# Design review: a nanobody against a Gluconacetobacter DUF1311 protein

## The starting design and its site

The starting design was a nanobody (VHH) modelled with all three of its CDR loops against a largely helical face of a DUF1311 domain-containing protein from Gluconacetobacter. All structures and binding effects here are computed, and experiments would be needed to confirm them.

Target sequence: MLSQRRKSSAFRAMFLLALLGGMASAHAQHMNAADAPCRAMTQNHPLVACLAAAEKQADLQRASTYRQITDAVTSQTRMELDRSERAWTAYRDAFCDTEYDSFAGGSGGPPARLACLEALTRHHIADLQTAFHWRVEKFGGTALSNTP

Starting nanobody: QVQLQESGGGLVQPGGSLRLSCAASGFTLRYYTMGWFRQAPGKEREFVAASLSIAPYTNYADSVKGRFTISTDNAKNTVYLQMNSLNSGDTAVYYCAAADVSGWPLDDPSDVKYWGQGTQVTVSS

Folding the sequences together gives this model.
Amino acid sequence: MLSQRRKSSAFRAMFLLALLGGMASAHAQHMNAADAPCRAMTQNHPLVACLAAAEKQADLQRASTYRQITDAVTSQTRMELDRSERAWTAYRDAFCDTEYDSFAGGSGGPPARLACLEALTRHHIADLQTAFHWRVEKFGGTALSNTP
Amino acid sequence: QVQLQESGGGLVQPGGSLRLSCAASGFTLRYYTMGWFRQAPGKEREFVAASLSIAPYTNYADSVKGRFTISTDNAKNTVYLQMNSLNSGDTAVYYCAAADVSGWPLDDPSDVKYWGQGTQVTVSS
Repeated sequence: MLSQRRKSSAFRAMFLLALLGGMASAHAQHMNAADAPCRAMTQNHPLVACLAAAEKQADLQRASTYRQITDAVTSQTRMELDRSERAWTAYRDAFCDTEYDSFAGGSGGPPARLACLEALTRHHIADLQTAFHWRVEKFGGTALSNTP
Repeated sequence: QVQLQESGGGLVQPGGSLRLSCAASGFTLRYYTMGWFRQAPGKEREFVAASLSIAPYTNYADSVKGRFTISTDNAKNTVYLQMNSLNSGDTAVYYCAAADVSGWPLDDPSDVKYWGQGTQVTVSS
């Protein structure tokens, strides 16, 4: 009696973990992610226009965040960051072209690419802030002594 | 100061080709929808082609689809219109146009924020 009850409880727990794991593994294109912008748009042209505006806003915020950081670091760190930012930009564009290409020319390709660009840019802003926001708080608007 | 400067117009025979250029200054193409409109004598200005400058997103008028290709060169801040298989119905003044990216697909001239001065294309036998 106890072994059947333990097996039943173990199967229920394993089944619940598998269900949670299955739902956690339900991946979608960037345009279908829970945090994607423009999810209420159902028509292709309005969706593309909405996503283009969202991508523009994310890229402008990235540029502003990046400038605040480069104003708060040494000239040597800025040179290294500039190289890193160029590499990240190339990565973002190439990766989102791959998501676009997965639609094989279908009407979902343009919104998928735009949503990918927005999402990766938003994630990059978070990484920049994680790494350097403390510098901006301490040294923003102040010339750094280590720089010639 | 925003400016759009077209070039590359001229006289061409039917079946011929031209490439129009539009050099933009005062803004970067990345945040804009770029396009071409045309106006034949006595007619209203009509949509030809549009592109989001972060390409490859294009929209074409049915009358030019398959014959015309819009493209951008973000490094040169320039938009192109490659026009192939030209016919007499393509004779017009061609205008470069710019709108915010939210103006996509840029097929309505009322969405245009900036106009170029125009370049004449004449197709005659």

Numbering runs sequentially along each chain, without an antibody scheme. In CDR1, Arg30 and Tyr31 met a charged stretch of the target around Glu55, Lys56 and Asp59. In CDR2, Leu52 touched target Ala52, while Ile54, Pro56 and Tyr57 sat by target Tyr100 and the helix running from Pro110 through Leu114. In CDR3, Asp100 paired with target Lys56, and Val101, Trp104 and Pro105 lay along the target helix leading back to His45. Each candidate was made from the current lead, meaning the best design so far, and compared with it.

## The CDR1 and CDR2 contacts

The first candidate changed leucine 52 to proline and proline 56 to leucine, CDR2 residues that had touched target Ala52 and Tyr100, respectively. It ranked lower than the starting design and could not be placed reliably on the target. Proline restricts the backbone, so adding one and removing another may have reshaped the loop.

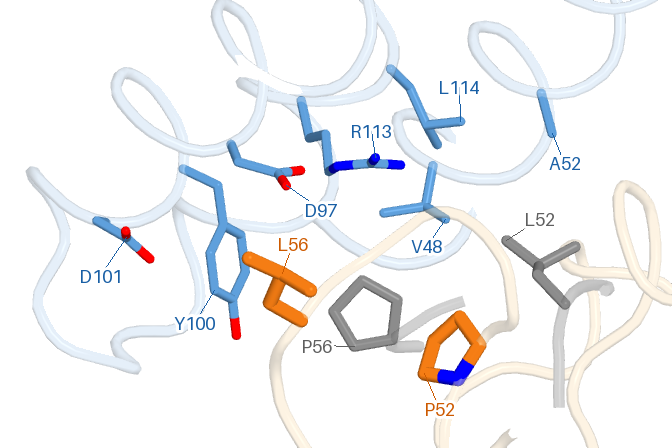
Leucine 52 to proline and proline 56 to leucine near target Ala52 and Tyr100, with old side chains gray, new ones orange and target residues blue. Only one of the repeated predictions is pictured each time, with dashes for its possible hydrogen bonds; a bond that most other predictions lack is treated as absent in the text.

Next came tyrosine 31 to leucine in CDR1. The tyrosine had rested against target Lys56 and Leu60 and hydrogen-bonded to target Asp59. The mutation was predicted to weaken binding, and the pose was uncertain. Leucine offers neither a broad ring nor a hydroxyl, and either loss could have mattered.

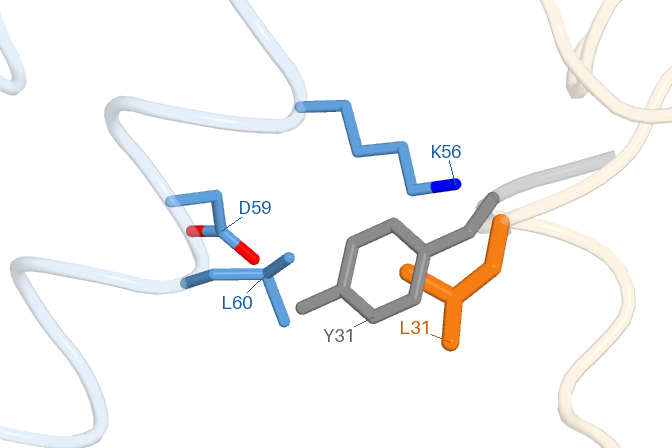
Tyrosine 31 to leucine, laid onto the earlier pose beside target Lys56, Asp59 and Leu60.

Another candidate combined arginine 30 to aspartate with tyrosine 31 to leucine. Next to the tyrosine's contacts, Arg30 had formed salt bridges with target Glu55 and Asp59, despite lying near the positive target Arg92. The pair came out behind in the prediction, with no dependable pose. Aspartate would plausibly repel the two acids, although the leucine had already been unfavorable alone.

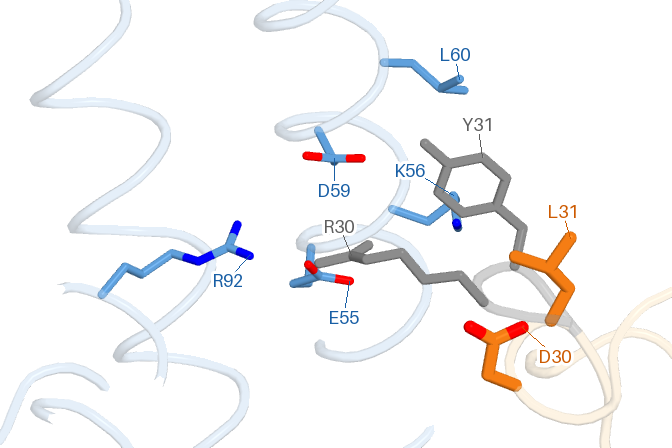
Arginine 30 to aspartate and tyrosine 31 to leucine, with target Glu55, Lys56, Asp59, Leu60 and Arg92.

In CDR2, leucine 52 to valine was paired with tyrosine 57 to histidine. Leu52 had touched target Ala52, while Tyr57 had nestled among target Tyr100, Pro110, Arg113 and Leu114, hydrogen-bonding to the Pro110 backbone. The modelled interaction got weaker, so the starting design remained the current lead. No clear binding arrangement emerged, but the smaller side chains may have filled their sites less well.

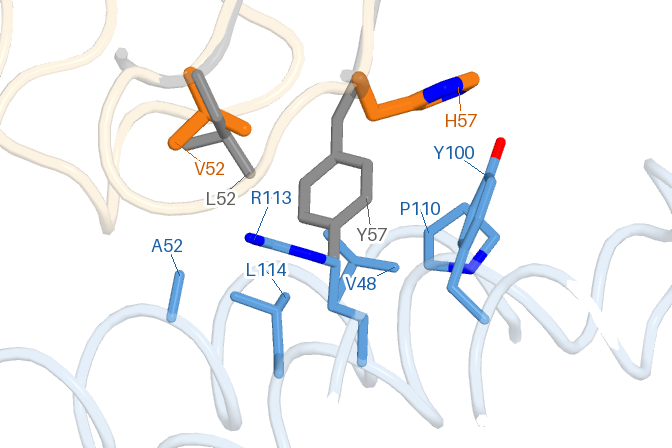
Leucine 52 to valine and tyrosine 57 to histidine, laid onto the earlier pose near target Ala52, Tyr100 and Pro110.

## CDR3 and the edges of the interface

Leucine 106 to glycine altered a CDR3 residue that had made no lasting contact with the target. This candidate ranked far higher and became the current lead, carrying Gly106 forward. The glycine made no lasting contact either, but CDR2 sat differently: Ala55 now met target Pro110 and Leu114, Pro56 gained a backbone hydrogen bond to target Tyr100, and Leu52 left target Ala52. Removing bulk or freeing the CDR3 backbone may have let the nanobody settle more favorably.

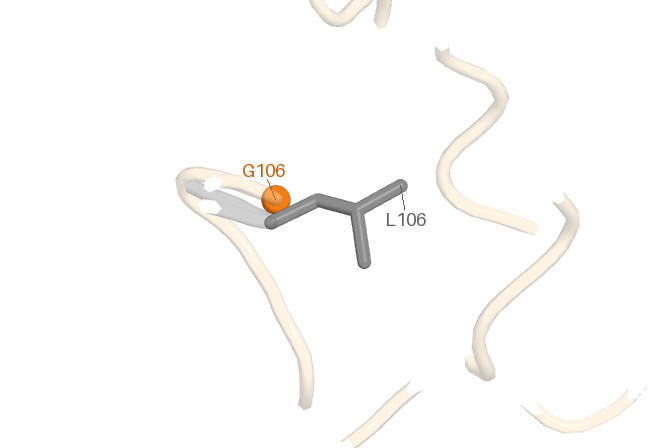
Leucine 106 to glycine, with the old binder laid onto the new pose and no target residue close enough to draw.

Arginine 30 to glutamate was then tested with aspartate 111 to serine. Arg30 had still bridged target Glu55 and Asp59, whereas Asp111 in CDR3 had no regular partner on the target. The combination was computed to be strongly unfavorable and gave no trustworthy pose. Reversing the charge beside two acids was the likelier cause, though the mutations were not separated.

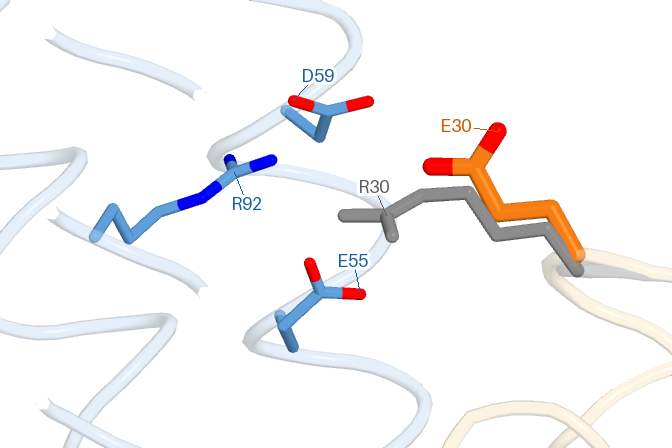
Arginine 30 to glutamate, laid onto the earlier pose beside target Glu55, Asp59 and Arg92.

Tryptophan 104 to phenylalanine replaced a CDR3 ring that, in the current lead, covered target His45, Val48 and Ala49 and hydrogen-bonded to the histidine. The candidate ranked lower. Phenylalanine touched the same residues but, lacking the indole nitrogen, lost the hydrogen bond. Binder Tyr57 bonded to target His45 instead, while losses elsewhere included the Arg30 salt bridge to target Asp59 and the Pro56 backbone bond to target Tyr100. Tryptophan probably helped position the wider interface.

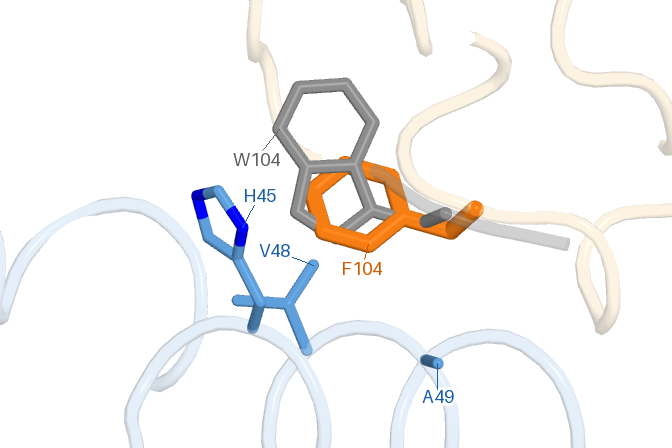
Tryptophan 104 to phenylalanine against target His45, Val48 and Ala49.

Tyrosine 31 to phenylalanine came with aspartate 108 to isoleucine. Tyr31 had touched target Lys56 and Leu60 and bonded to target Asp59, while Asp108 in CDR3 had no persistent target contact. This pair came out far behind in the prediction. Phe31 lay against target Lys56 and Asp59 without the hydrogen bond, Ile108 found no partner, and both CDR2 and Trp104 shed contacts. The missing hydroxyl was a plausible cause, but an effect of Ile108 on its loop could not be excluded.

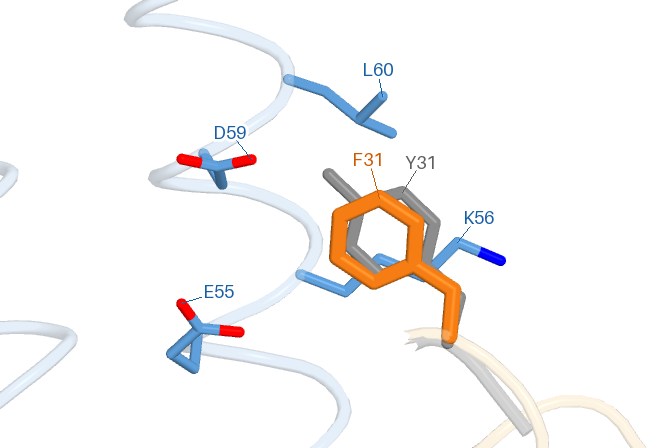
Tyrosine 31 to phenylalanine beside target Glu55, Lys56, Asp59 and Leu60.

The next candidate changed tyrosine 57 to glutamine and proline 105 to tyrosine. In the current lead, Tyr57 had hydrogen-bonded to target Asn44 and also touched target Val48 and Pro110, and Pro105 had leaned on target His45. The modelled interaction became much weaker. Gln57 reached only target Pro110, Tyr105 stayed on target His45, and Pro56 lost its backbone bond. Lost aromatic packing at position 57 and a less constrained CDR3 could both have contributed.

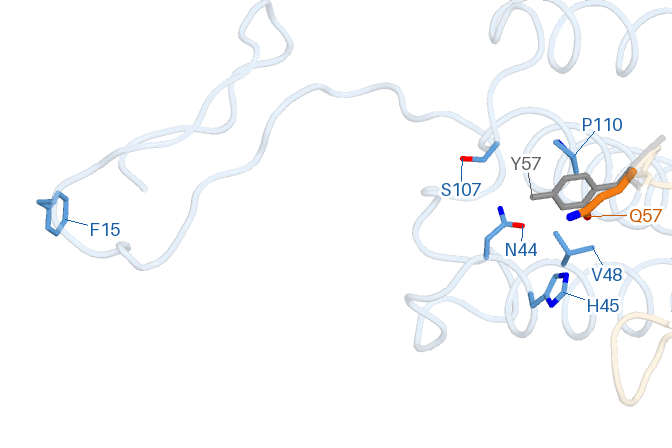
Tyrosine 57 to glutamine near target Asn44, His45, Val48 and Pro110.

## The target helix around Lys56

Aspartate 100 to leucine replaced the CDR3 residue that had formed a salt bridge with target Lys56. It was predicted to weaken binding sharply, and the nanobody's placement became uncertain. Leucine is similar in shape to aspartate but uncharged, which suggested that the charge mattered here.

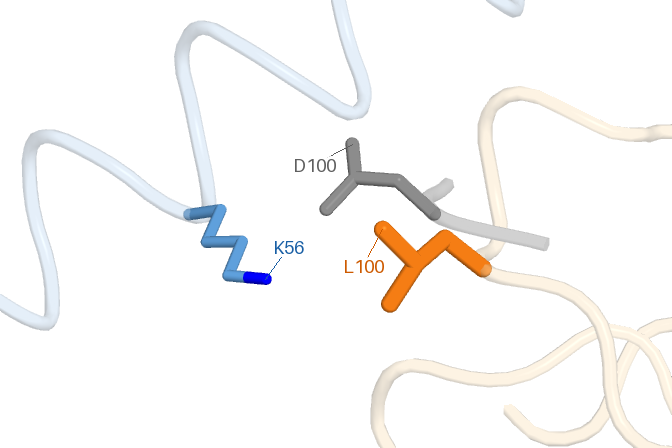
Aspartate 100 to leucine opposite target Lys56.

Valine 101 to serine was combined with serine 110 to glycine, both in CDR3. Val101 had fitted against target Ala52 and Lys56, and Ser110 had made no consistent target contact. The candidate ranked far lower and lacked a convincing pose. A small polar serine may have poorly matched the alanine's methyl group and the lysine's hydrocarbon stem, though the glycine's share was unknown.

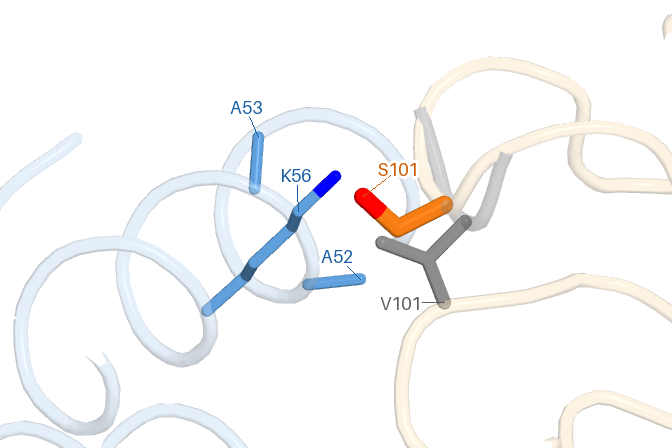
Valine 101 to serine beside target Ala52, Ala53 and Lys56.

Arginine 30 to asparagine was also paired with serine 110 to glycine. Of the old residues, only Arg30 had engaged the target, at Glu55 and Asp59. The result was computed to be highly unfavorable, again without a reliable pose. Neutral asparagine cannot form salt bridges, but Gly110, shared with the previous candidate, may also have been costly.

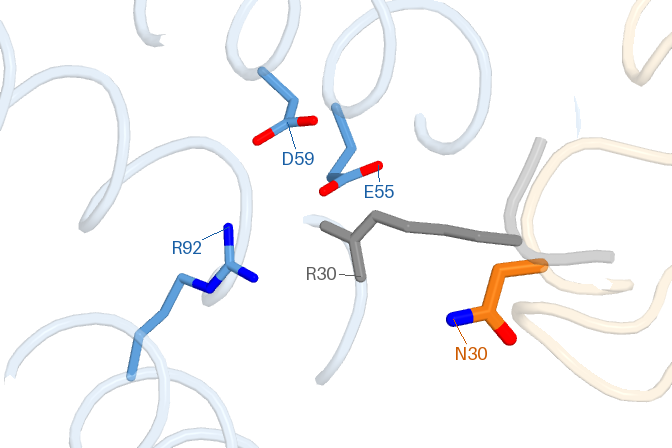
Arginine 30 to asparagine near target Glu55, Asp59 and Arg92.

## The CDR2 tip and the CDR3 packing surface

Alanine 55 to leucine was tested with proline 105 to glutamate. Ala55 had sat against target Pro110 and Leu114, and Pro105 against target His45. The prediction put this candidate far behind. Both new residues kept those partners, but Ile54 lost target Leu117, and the hydrogen bonds from Pro56 and Tyr57 to the target disappeared. The larger leucine may have displaced CDR2, or losing the proline may have unsettled CDR3.

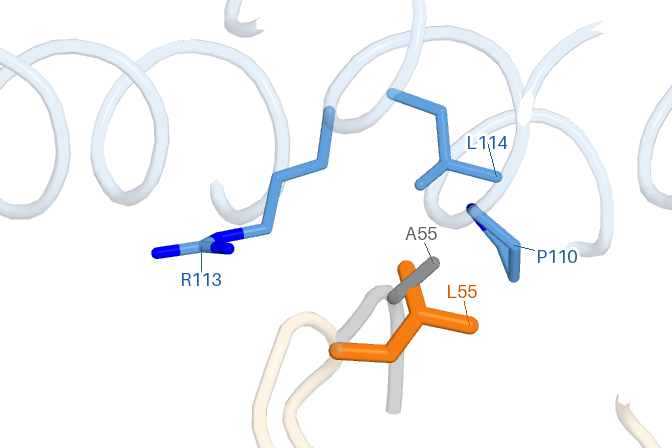
Alanine 55 to leucine against target Pro110, Arg113 and Leu114.

Valine 101 to isoleucine added one carbon to the side chain resting on target Ala52 and Lys56. The modelled interaction weakened greatly, and no pose could be trusted. A tight fit was one possible reason, but there were no reliable contacts to explain so large an effect.

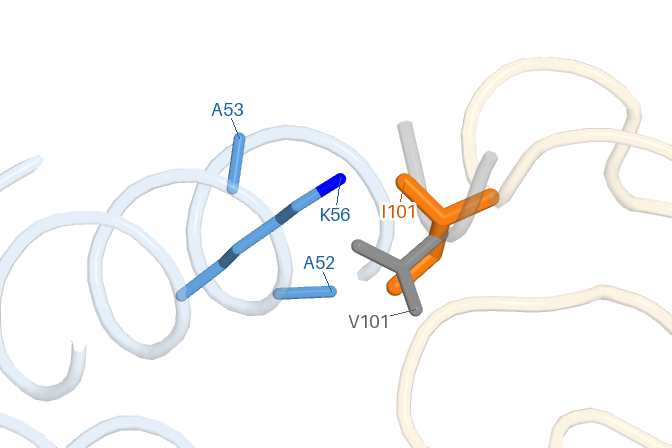
Valine 101 to isoleucine beside target Ala52, Ala53 and Lys56.

Threonine 33 to alanine was combined with proline 56 to arginine. Thr33 in CDR1 had no stable target contact, while Pro56 had touched target Tyr100 and formed a backbone hydrogen bond with it. The pair was predicted to strengthen binding, and both mutations joined the current lead. Arg56 kept those interactions and added salt bridges to target Asp97 and Asp101, although it also lay against the positive target Arg113. Binder Tyr31 and Ile54 gained packing with target Asp59 and Glu55, respectively. The salt bridges probably outweighed the nearby repulsion, but Ala33, still without a target partner, could have helped indirectly.

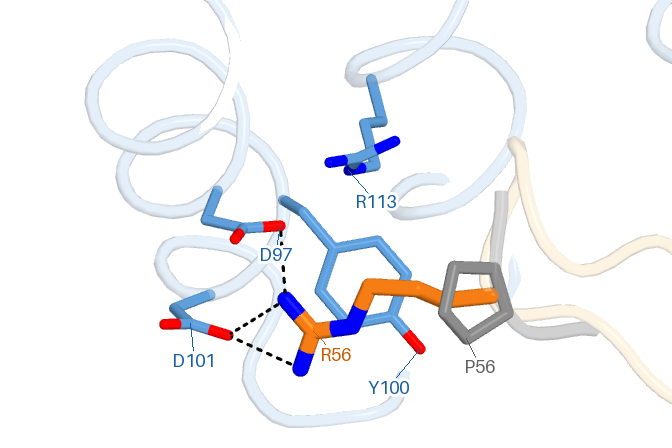
Proline 56 to arginine among target Asp97, Tyr100, Asp101 and Arg113.

Valine 101 to isoleucine was then tried in this background, where the valine still touched target Ala52 and Lys56. It ranked lower than the current lead. Ile101 also reached target Ala53, but neighboring binder Asp100 lost its salt bridge to target Lys56, and Tyr31 lost its packing with target Asp59. Both isoleucine results suggested that extra bulk here disturbed the surrounding fit.

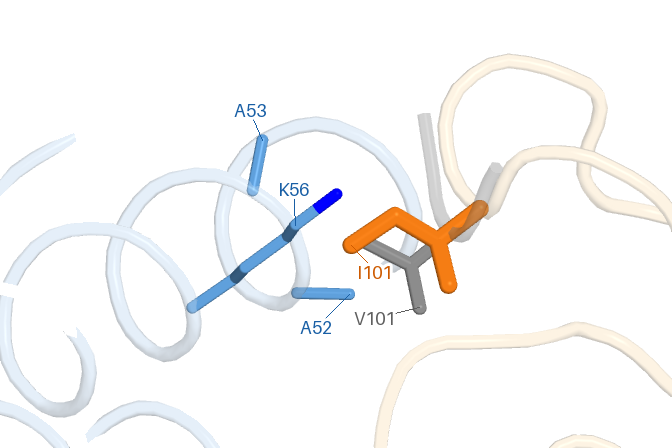
Valine 101 to isoleucine, with target Ala52, Ala53 and Lys56.

Tyrosine 31 to aspartate was paired with alanine 55 to leucine. Tyr31 had engaged target Lys56, Asp59 and Leu60, and Ala55 had touched target Pro110 and Leu114. The candidate came out far behind in the prediction, with its placement unresolved. Trading the ring for an acid beside target Asp59 and crowding CDR2 were both plausible causes.

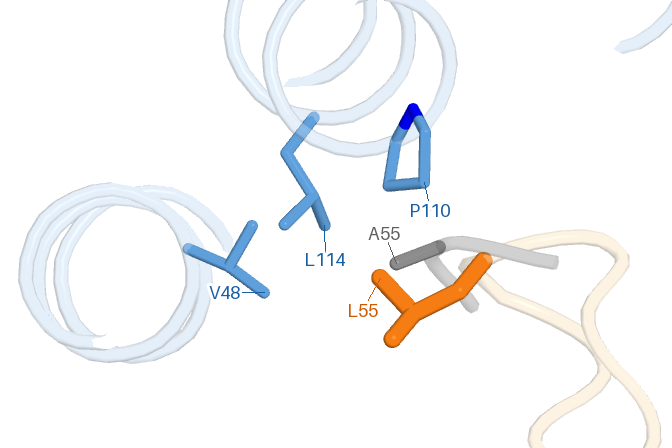
Alanine 55 to leucine near target Val48, Pro110 and Leu114.

## The whole interface

The best design carried leucine 106 to glycine, threonine 33 to alanine and proline 56 to arginine. It ranked far higher than the starting design, and its interface was predicted with confidence.

Final nanobody: QVQLQESGGGLVQPGGSLRLSCAASGFTLRYYAMGWFRQAPGKEREFVAASLSIARYTNYADSVKGRFTISTDNAKNTVYLQMNSLNSGDTAVYYCAAADVSGWPGDDPSDVKYWGQGTQVTVSS

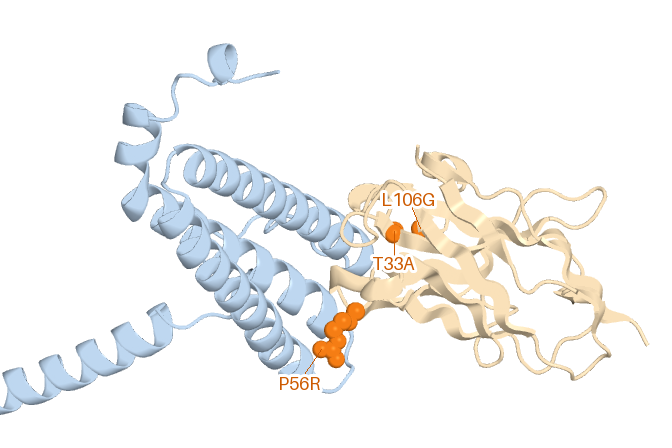
The final complex, with the target pale blue, the binder pale orange and side chains that differ from the start as orange spheres.

The predictions favored a binder that matched this target's charges: Arg30 facing target Glu55 and Asp59, Asp100 facing target Lys56, and Arg56, tested only alongside Ala33, facing target Asp97 and Asp101. They also favored aromatic side chains able to hydrogen-bond, with Tyr31 at target Asp59, Tyr57 at target Asn44 and Trp104 at target His45. Compact nonpolar residues suited binder positions 55, 101 and 105, and glycine was strongly preferred to leucine at 106 despite lacking a direct contact. Binder Ile54 supplied further packing but was never varied.

The clearest things to avoid, each computed to be unfavorable alone, were leucine at binder position 31 or 100, isoleucine at 101 and phenylalanine at 104. Replacing binder Arg30, Leu52, Tyr57 or Pro105, or enlarging Ala55, was also disfavored in the predictions, although that evidence came only from paired mutations.